Engineer: The target is the bacterial peroxide-responsive repressor PerR, with this sequence: MTSRRNTIQKDLVRNTVYEMRRHVTANEVYEFIKEAYPRIGKGTVYRNLDILVEEGALKKVEVPDGPNRFDFTLKNHYHVRCIKCGEVFDVDMDQIPDLLERIHNTHGIEFVDYDISFKGICPKCREKVKEEQHG

The starting minibinder is: GEEELSPEQLAQIKAMLREMAERYGGKNPKAARLFRIILQAAERRNSPEAFREAFEIMREIKQ

A model of the two together, with the target as the first chain:
């Protein structure tokens, strides 16, 4: 019968995200696998990443103005993206319990959850800015 | 073809997959990592279809 299509390939994709140990794009996962398994299809990798997120095995990290990233860690936490280089880092902070209560113009919407995506300048890029100012 | 394999055929496929993982893993660390992942996935499903799929993928991995 229709198994979970390409179940072995799905596990390959899932564990590759785990082995890469960072917030990776779909293309980075594809390139990593392709290096040893050249016949892997790009569509197969992208599709399996989406399936894994839908099944709860991976978390999709949505970033403004950039490609989505994937995370093996299922723990809820926030992210910061460097606006200079695009690198994404974990932000470990306490939940803000009164955040949803501060919304005054609710439009009648029942707000049930939120996510926070921070923007910043990473240490490497901050060092480059200092060098350019001195140069 | 047939969706089910005899116990003997299944044992042969499992042995072949383990041999491939051992042989290729000594030559290429990334390939060895992929083989381990694929073999573990096939063993977890423990079905003839899973082992055939694993074999087809592992055969295509570069040494």
């Amino acid at each position: 019968m229709t198994s979970r299509r390409n179940t072995i390939q799905k596990d390959l994709v899932r564990n590759t995200v785990y082995e890469m140990r960072r917030h990776v794009t779909a293309n980075e996962v594809y390139e990593f696998i392709k290096e040893a398994y050249p016949r892997i299809g790009k569509g197969t990798v992208y599709r399996n990443l989406d399936i894994l997120v839908e099944e709860g095995a991976l978390k999709k990290v949505e970033v403004p103005d950039g490609p989505n990233r994937f995370d093996f860690t299922l723990k809820n936490h926030y992210h910061v993206r460097c606006i200079k280089c695009g690198e994404v880092f974990d932000v470990d902070m306490d939940q803000i319990p009164d955040l949803l209560e501060r919304i005054h113009n609710t439009h009648g919407i029942e707000f049930v959850d939120y996510d926070i995506s921070f923007k910043g300048i990473c240490p490497k890029c901050r060092e480059k800015v200092k060098e350019e100012q001195h140069g | 073809g047939e969706e089910e394999l005899s116990p003997e055929q299944l044992a042969q496929i499992k042995a072949m997959l383990r041999e491939m993982a051992e042989r290729y893993g000594g030559k290429n660390p990334k390939a060895a990592r992929l083989f381990r992942i694929i073999l573990q996935a096939a063993e977890r499903r423990n079905s003839p279809e899973a082992f055939r799929e694993a074999f087809e993928i592992m055969r295509e991995i570069k040494q």

Analyst: All the structures and outcomes we discuss are computed predictions, plausible but not verified by measurement.

Engineer: So if I introduce p.Ala41Ile into the binder, does predicted binding go down?

Analyst: Yes, it is predicted to drop. Binder Ala41, in helix 2, rests against target Asp11, and with isoleucine there the binder has no reliable placement on the target. A branched side chain may be too bulky for this spot. The starting design remains the running best.

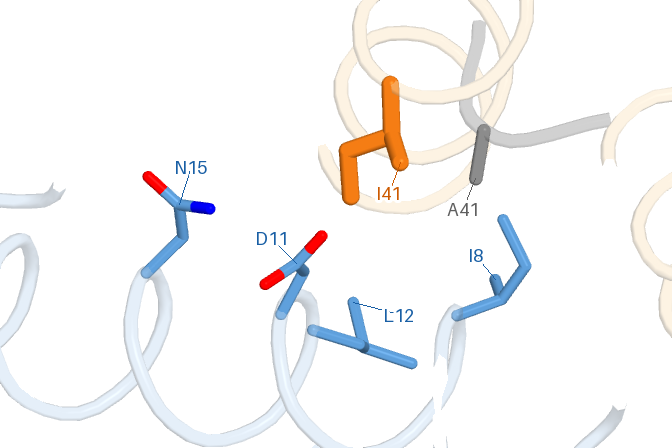
Binder mutation p.Ala41Ile, with the old side chain in gray, the new one in orange, and target Ile8, Asp11, Leu12 and Asn15 in blue. Each close-up shows one of several predicted models, with close polar atoms joined by dashes; the text follows the consensus of the predictions, so the two can differ.

Engineer: Does p.Ile38Phe/p.Glu60Ala bring about stronger binding than that of the running best?

Analyst: No, predicted binding weakens greatly. Binder Ile38 in helix 2 touches target Ile8, while binder Glu60 in helix 3 lies against target Tyr37 and forms a salt bridge with target Arg39. The variant's bound position is uncertain, and the effect of adding a ring cannot be separated from that of removing a charge.

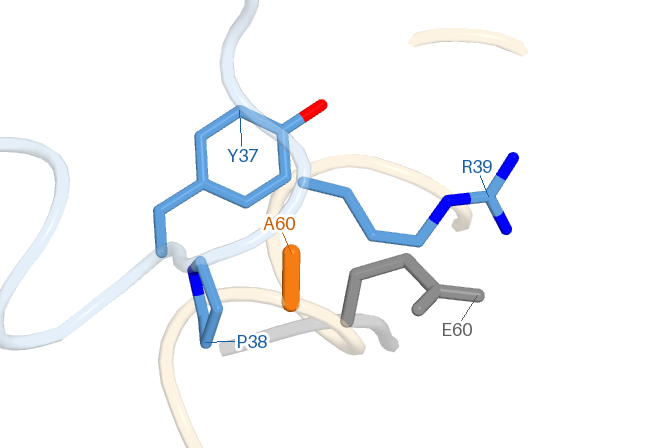
Mutation p.Glu60Ala near target Tyr37, Pro38 and Arg39, with the variant laid onto the earlier design's pose.

Engineer: Does the p.Glu60Gln variant enhance binding to the target?

Analyst: No, modelled binding is essentially unaltered. Glutamine keeps the contact with target Tyr37 but loses target Arg39, salt bridge included. That suggests the charge pair contributes little. The binder keeps Glu60.

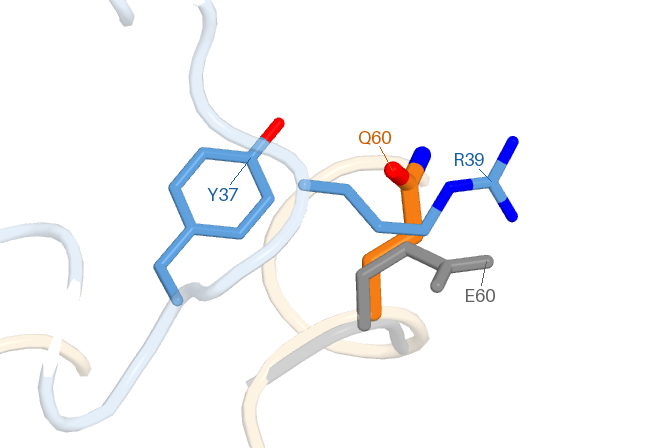
Mutation p.Glu60Gln beside target Tyr37 and Arg39.

Engineer: If I introduce p.Glu60Asn instead, does binding go down?

Analyst: No, it is expected to hold steady. The shorter amide still touches target Tyr37 and Arg39, with a hydrogen bond to Arg39 replacing the salt bridge. Elsewhere, binder Arg45 gains a salt bridge with target Asp11. Binder position 60 again seems to tolerate a neutral side chain, but the running best stays.

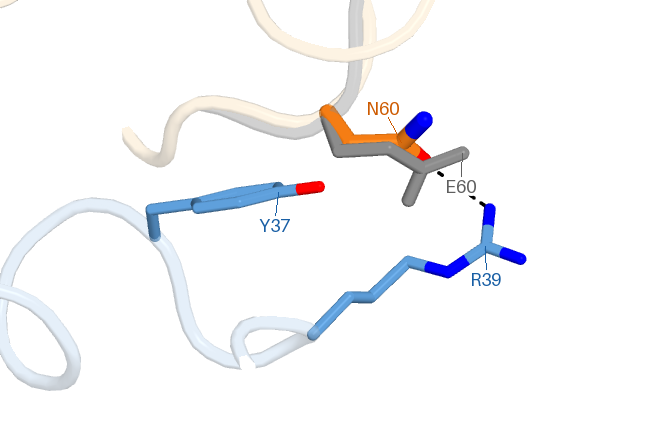
Mutation p.Glu60Asn beside target Tyr37 and Arg39, with the old binder laid onto the new pose.

Engineer: Does p.Ile37Leu bring about stronger binding than that of the running best?

Analyst: Yes, stronger binding is predicted, and this design becomes the running best. In binder helix 2, leucine keeps isoleucine's contacts with target Leu12 and Asn15, reaches target Glu19, and adds a hydrogen bond from its backbone to Asn15. Leucine branches farther from the backbone and generally suits helices better, which may improve the fit against this target helix.

Other contacts shift too. Binder Ala41 meets target Ile8, and binder Arg45 pairs with target Asp11. Binder Lys30 and Ile38 leave target Phe32 and Ile8, respectively, and binder Lys62 loses its backbone hydrogen bond with target Ala36.

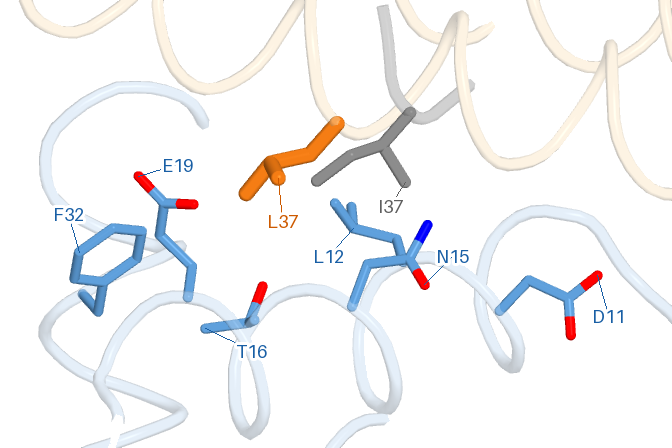
Mutation p.Ile37Leu among target Asp11, Leu12, Asn15, Thr16, Glu19 and Phe32.

Engineer: Does the p.Lys30Arg variant enhance binding to the target?

Analyst: Yes, it enhances predicted binding, and it is carried forward with p.Ile37Leu. The lysine in binder helix 2 contacts only target Glu35. Arginine preserves that salt bridge, lies against target Phe32 and Ala36, and hydrogen bonds to the Phe32 backbone. Its broad guanidinium group probably helps by combining charge, packing and hydrogen bonding. Meanwhile, binder Leu34 trades target Leu12 for Phe32, and binder Glu53 picks up target Asn6.

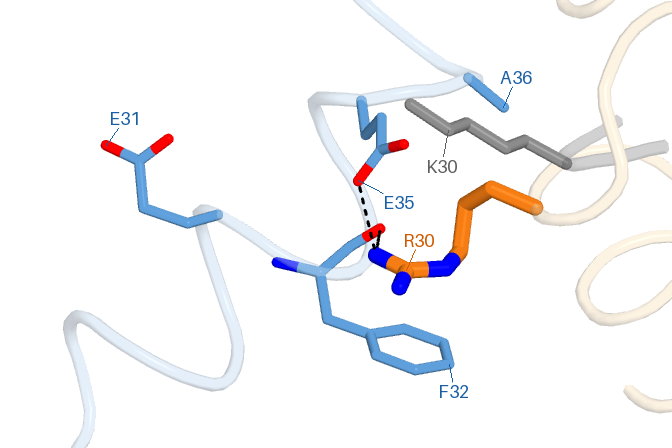
Mutation p.Lys30Arg beside target Glu31, Phe32, Glu35 and Ala36.

Engineer: So if I introduce p.Ala41Thr/p.Ala42Gly, does binding go down?

Analyst: Yes, it drops sharply in the prediction. In helix 2, binder Ala41 sits against target Ile8 and Asp11, while binder Ala42 only grazes Ile8. No dependable bound arrangement emerges for the variant. Threonine could crowd the interface and glycine could loosen the helix, but neither is tested alone.

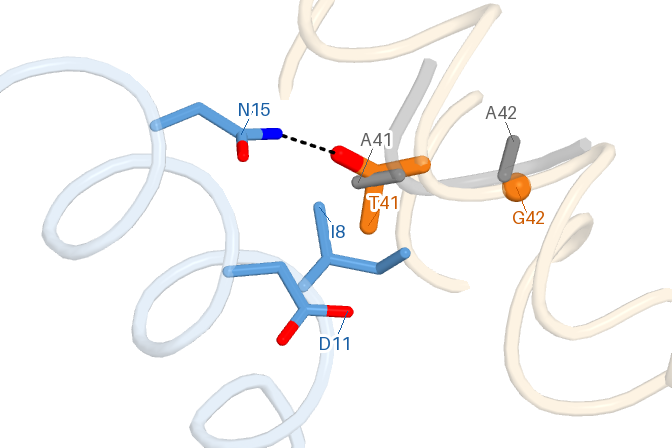
Mutations p.Ala41Thr/p.Ala42Gly near target Ile8, Asp11 and Asn15.

Engineer: Does p.Ala41Ile, made on the current running best, bring about stronger binding?

Analyst: No, computed binding weakens greatly. Isoleucine touches target Ile8 and Asp11, just as alanine does. Farther along the helix, however, binder Arg30 loses its hydrogen bond to target Phe32 and its contact with target Ala36, and binder Arg33 also leaves Phe32. I infer that extra bulk at position 41 keeps the helix from seating closely, which fits every substitution tried there.

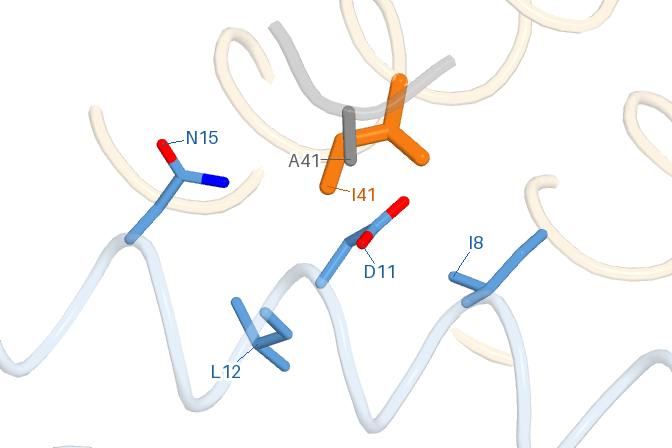
Mutation p.Ala41Ile among target Ile8, Asp11, Leu12 and Asn15.

Engineer: Does the p.Arg44Ile/p.Arg45Ala variant enhance binding to the target?

Analyst: No, it greatly reduces predicted binding. These helix 2 arginines sit near like charges, binder Arg44 by target Arg14 and binder Arg45 by target Lys10. Yet Arg45 also touches target Thr7 and forms a salt bridge with target Asp11. The new isoleucine merely brushes Arg14, and the alanine makes no lasting contact. Binder Lys62 gains target Pro38, while binder Glu53 loses target Asn6. Losing Arg45's interactions may outweigh any relief from repulsion, though the mutations are not separated.

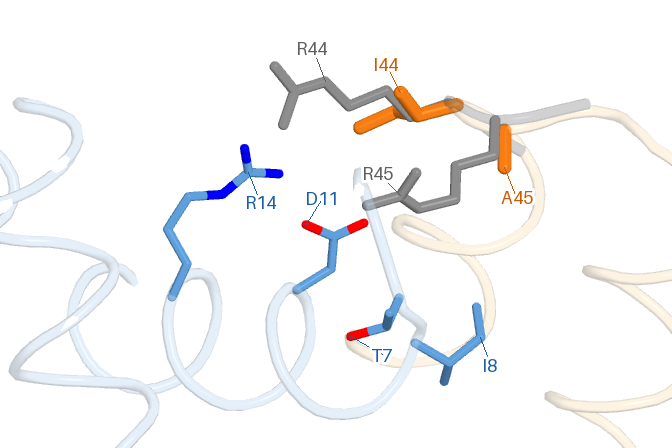
Mutations p.Arg44Ile/p.Arg45Ala near target Thr7, Ile8, Asp11 and Arg14.

Engineer: If I introduce p.Leu37Tyr, does binding go down?

Analyst: Yes, it is expected to drop. Tyrosine retains contact with target Leu12, Asn15 and Glu19 and adds Thr16, but the backbone hydrogen bond to Asn15 disappears. Binder Ile38, Arg45 and Lys62 gain contacts with target Ile8, Asn6 and Pro38, respectively. However, the salt bridges from binder Arg36 to target Glu19 and from binder Arg45 to target Asp11 break, and binder Arg33 no longer rests on Glu19. The ring seems to fit at its neighbours' expense.

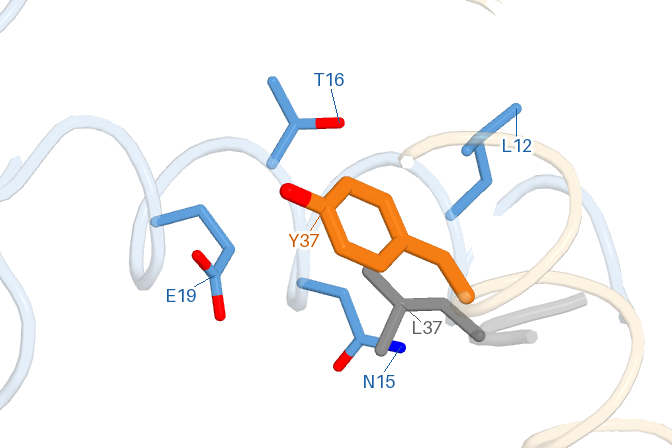
Mutation p.Leu37Tyr among target Leu12, Asn15, Thr16 and Glu19, with the old binder laid onto the new pose.

Engineer: Does p.Arg36Phe bring about stronger binding than that of the running best?

Analyst: No, modelled binding weakens. Binder Arg36 in helix 2 forms a salt bridge with target Glu19, whereas the uncharged ring finds no consistent partner. Binder Arg33 also loses its packing against target Glu19 and Phe32, and binder Glu53 leaves target Asn6. The charge pair probably helps hold this stretch of helix in place.

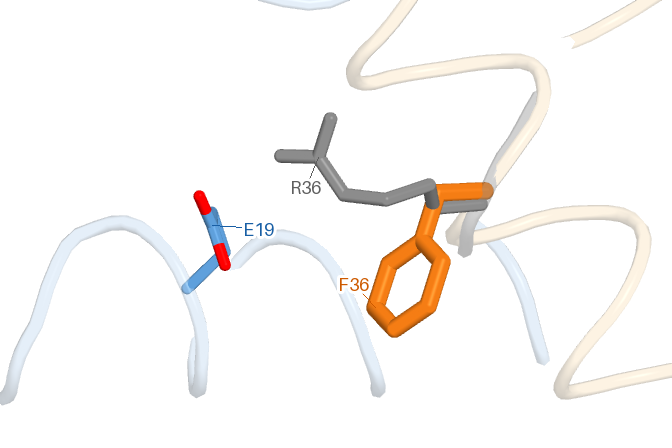
Mutation p.Arg36Phe near target Glu19.

Engineer: Does the p.Leu34Phe/p.Ala54Glu variant enhance binding to the target?

Analyst: No, predicted binding is much reduced. Binder Leu34 in helix 2 nestles against the nonpolar target residues Phe32, Ile33 and Ala36, while binder Ala54 in helix 3 lightly touches target Ile8. The variant cannot be placed with confidence. The ring may be too large, or the new charge poorly suited to a hydrophobic neighbour, and either or both could be responsible.

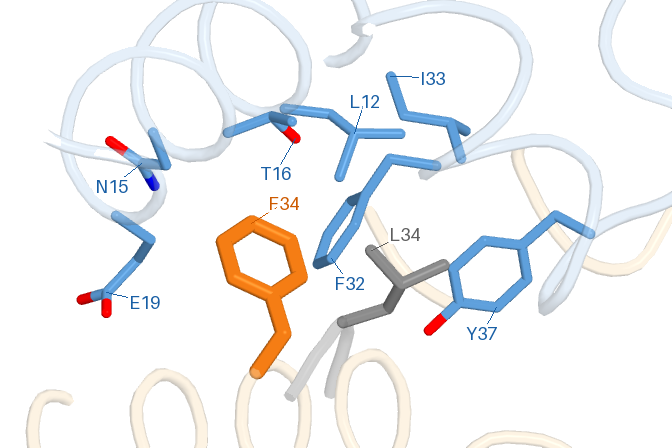
Mutation p.Leu34Phe among target Leu12, Asn15, Thr16, Glu19, Phe32, Ile33 and Tyr37.

Engineer: So if I introduce p.Ile61Leu, does binding go down?

Analyst: Yes, a steep drop is predicted. Binder Ile61, in the loop after helix 3, contacts target Ala36 and Tyr37, and leucine keeps only Tyr37. Binder Leu37 also loses its backbone hydrogen bond to target Asn15, and binder Glu53 leaves target Asn6. Isoleucine's branching appears to matter here, although these modest changes do not fully explain so large a loss.

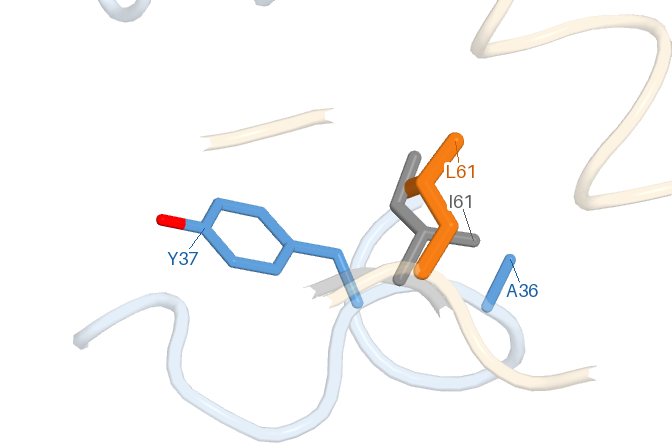
Mutation p.Ile61Leu beside target Ala36 and Tyr37.

Engineer: Does p.Arg33Glu bring about stronger binding than that of the running best?

Analyst: No; predicted binding roughly matches it, so the mutation is not kept. Binder Arg33 in helix 2 lies against target Phe32 and Glu19, forming a salt bridge with the latter. Glutamate gives up these contacts and puts a like charge near Glu19, while binder Glu53 loses target Asn6. The contacts do not explain this tolerance, but the salt bridge appears dispensable.

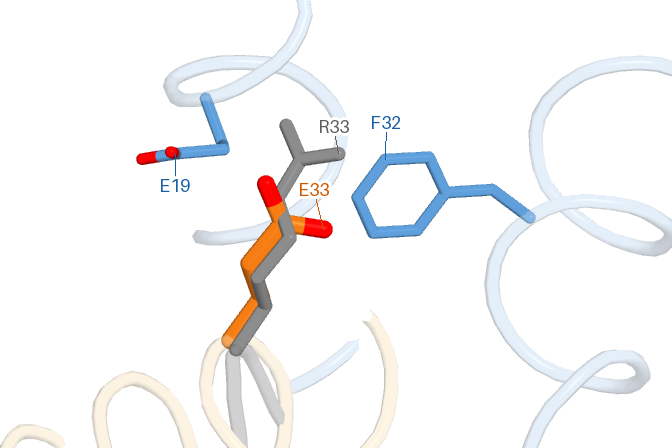
Mutation p.Arg33Glu near target Glu19 and Phe32.

Engineer: Does the p.Arg33Gly/p.Glu53Val variant enhance binding to the target?

Analyst: No, it reduces computed binding. Glycine loses arginine's contacts with target Glu19 and Phe32. In helix 3, binder Glu53 touches target Asn6 and Ile8 and hydrogen bonds to target Thr7. Valine lacks that bond and touches target Arg4, Arg5 and Ile8. Binder Glu49 also meets target Arg4, and binder Ile57 and Glu60 engage target Arg5, the latter through a salt bridge. Glycine's flexibility or the missing hydrogen bond might outweigh these gains, but neither is isolated.

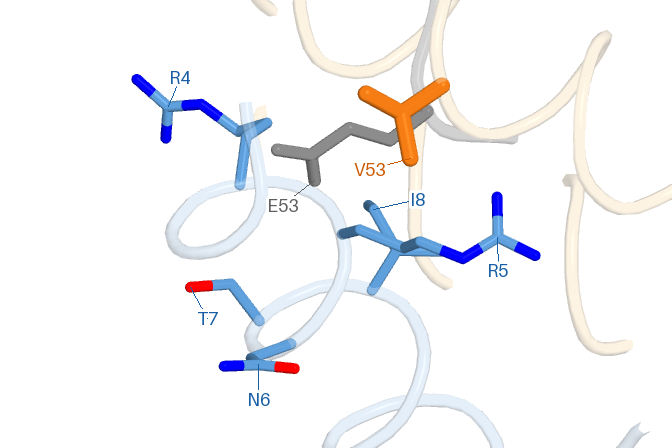
Mutation p.Glu53Val beside target Arg4, Arg5, Asn6, Thr7 and Ile8.

Engineer: If I introduce p.Leu37Ala, does binding go down?

Analyst: Yes, it is predicted to fall a long way. Binder Leu37 spans target Leu12, Asn15 and Glu19, and with alanine no convincing complex emerges. Alanine favors helices, so lost packing is the likelier cause. Taken with isoleucine and tyrosine, this suggests the site needs both leucine's size and its shape.

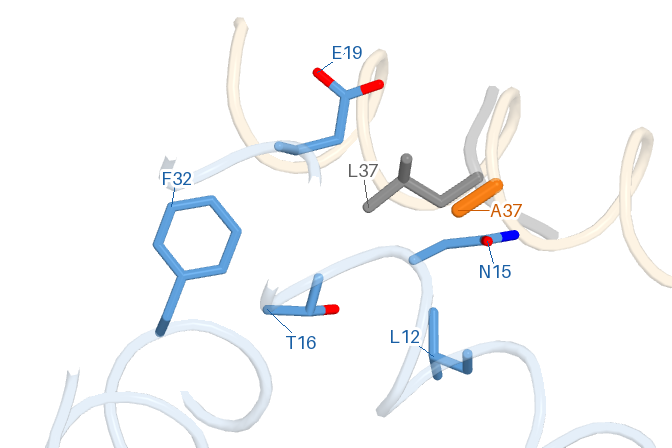
Mutation p.Leu37Ala among target Leu12, Asn15, Thr16, Glu19 and Phe32.

Engineer: Does p.Arg33Thr/p.Glu53Gln bring about stronger binding than that of the running best?

Analyst: Yes, stronger binding is predicted, and both mutations join the running best. Binder Thr33 keeps the packing against target Glu19 and Phe32 without the salt bridge. Binder Gln53 still touches target Asn6 and Ile8, and replaces glutamate's hydrogen bond to target Thr7 with bonds to the backbone of Thr7 and Ile8. An amide can both donate and accept hydrogen bonds, which may suit the exposed backbone where this target helix begins. Still, the gain can only be credited to the pair.

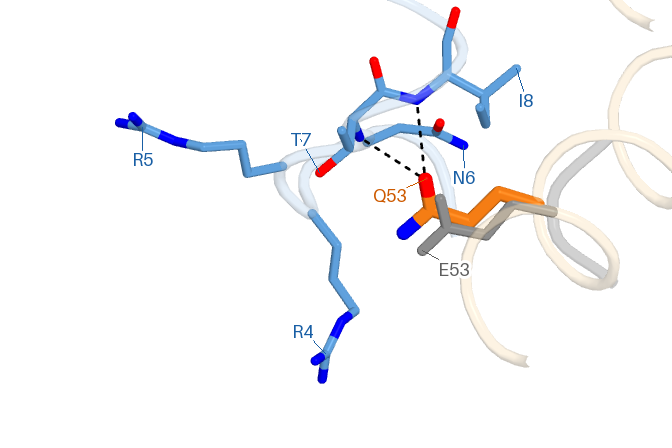
Mutation p.Glu53Gln beside target Arg4, Arg5, Asn6, Thr7 and Ile8.

Engineer: Does the p.Ala31Lys variant enhance binding to the target?

Analyst: No, expected binding is about the same, so the binder keeps Ala31. This helix 2 alanine only skims target Ala36. Lysine makes fuller contact, but binder Lys62 loses the backbone hydrogen bond it has with that same residue in the running best. The changes may cancel out.

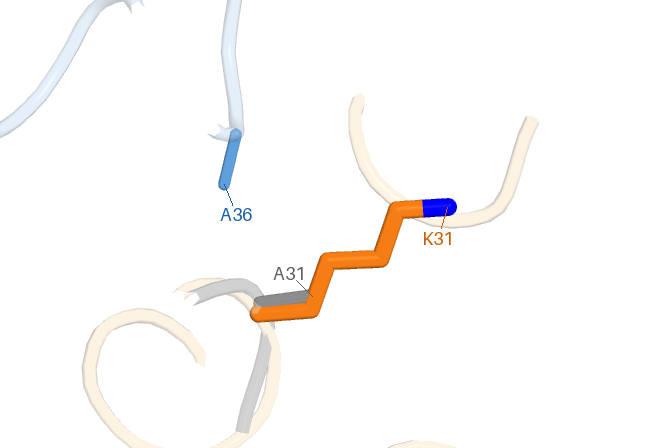
Mutation p.Ala31Lys beside target Ala36.

Engineer: Which design is best overall?

Analyst: The one carrying p.Lys30Arg/p.Arg33Thr/p.Ile37Leu/p.Glu53Gln. It is predicted to bind far better than the starting design, and its interface is modelled with confidence.

Its sequence is: GEEELSPEQLAQIKAMLREMAERYGGKNPRAATLFRLILQAAERRNSPEAFRQAFEIMREIKQ

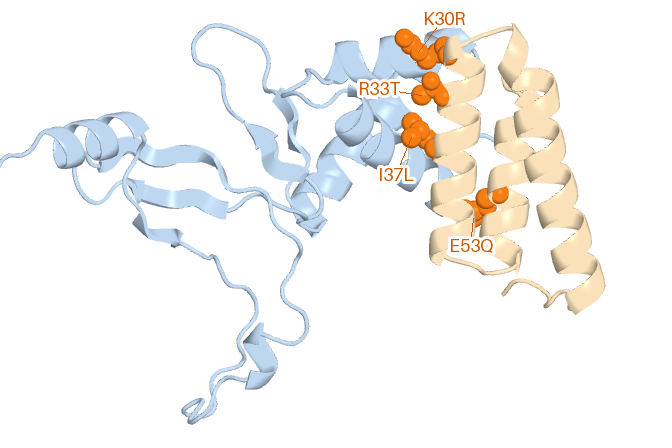
The whole final complex, with the target in pale blue, the binder in pale orange, and side chains that differ from the start as orange spheres.

Engineer: What does this target want from a binder?

Analyst: The predictions favor a closely fitted binder helix 2 with a nonpolar middle. That means leucine at 37 against target Leu12, Asn15, Thr16 and Glu19, and a small alanine at 41 against target Asp11. Binder Leu34 covers target Phe32, Ile33 and Ala36. Around them, arginines face the target's acidic residues: binder Arg30 pairs with Glu35 and also bonds to the target backbone, binder Arg36 pairs with Glu19, and binder Arg45 with Asp11.

They also favor binder Thr33 together with Gln53, whose amide meets the backbone of target Thr7 and Ile8, and isoleucine at 61 against target Ala36. The salt bridges from binder positions 33 and 60 appear optional, and position 31 tolerates lysine.

In the binder, the predictions argue against bulk at 41, alanine or tyrosine at 37, phenylalanine at 36 and leucine at 61. Glycine in helix 2, phenylalanine at 34 or 38, valine at 53, glutamate at 54 and removal of the arginines at 44 and 45 also call for caution, though that evidence comes only from paired mutations.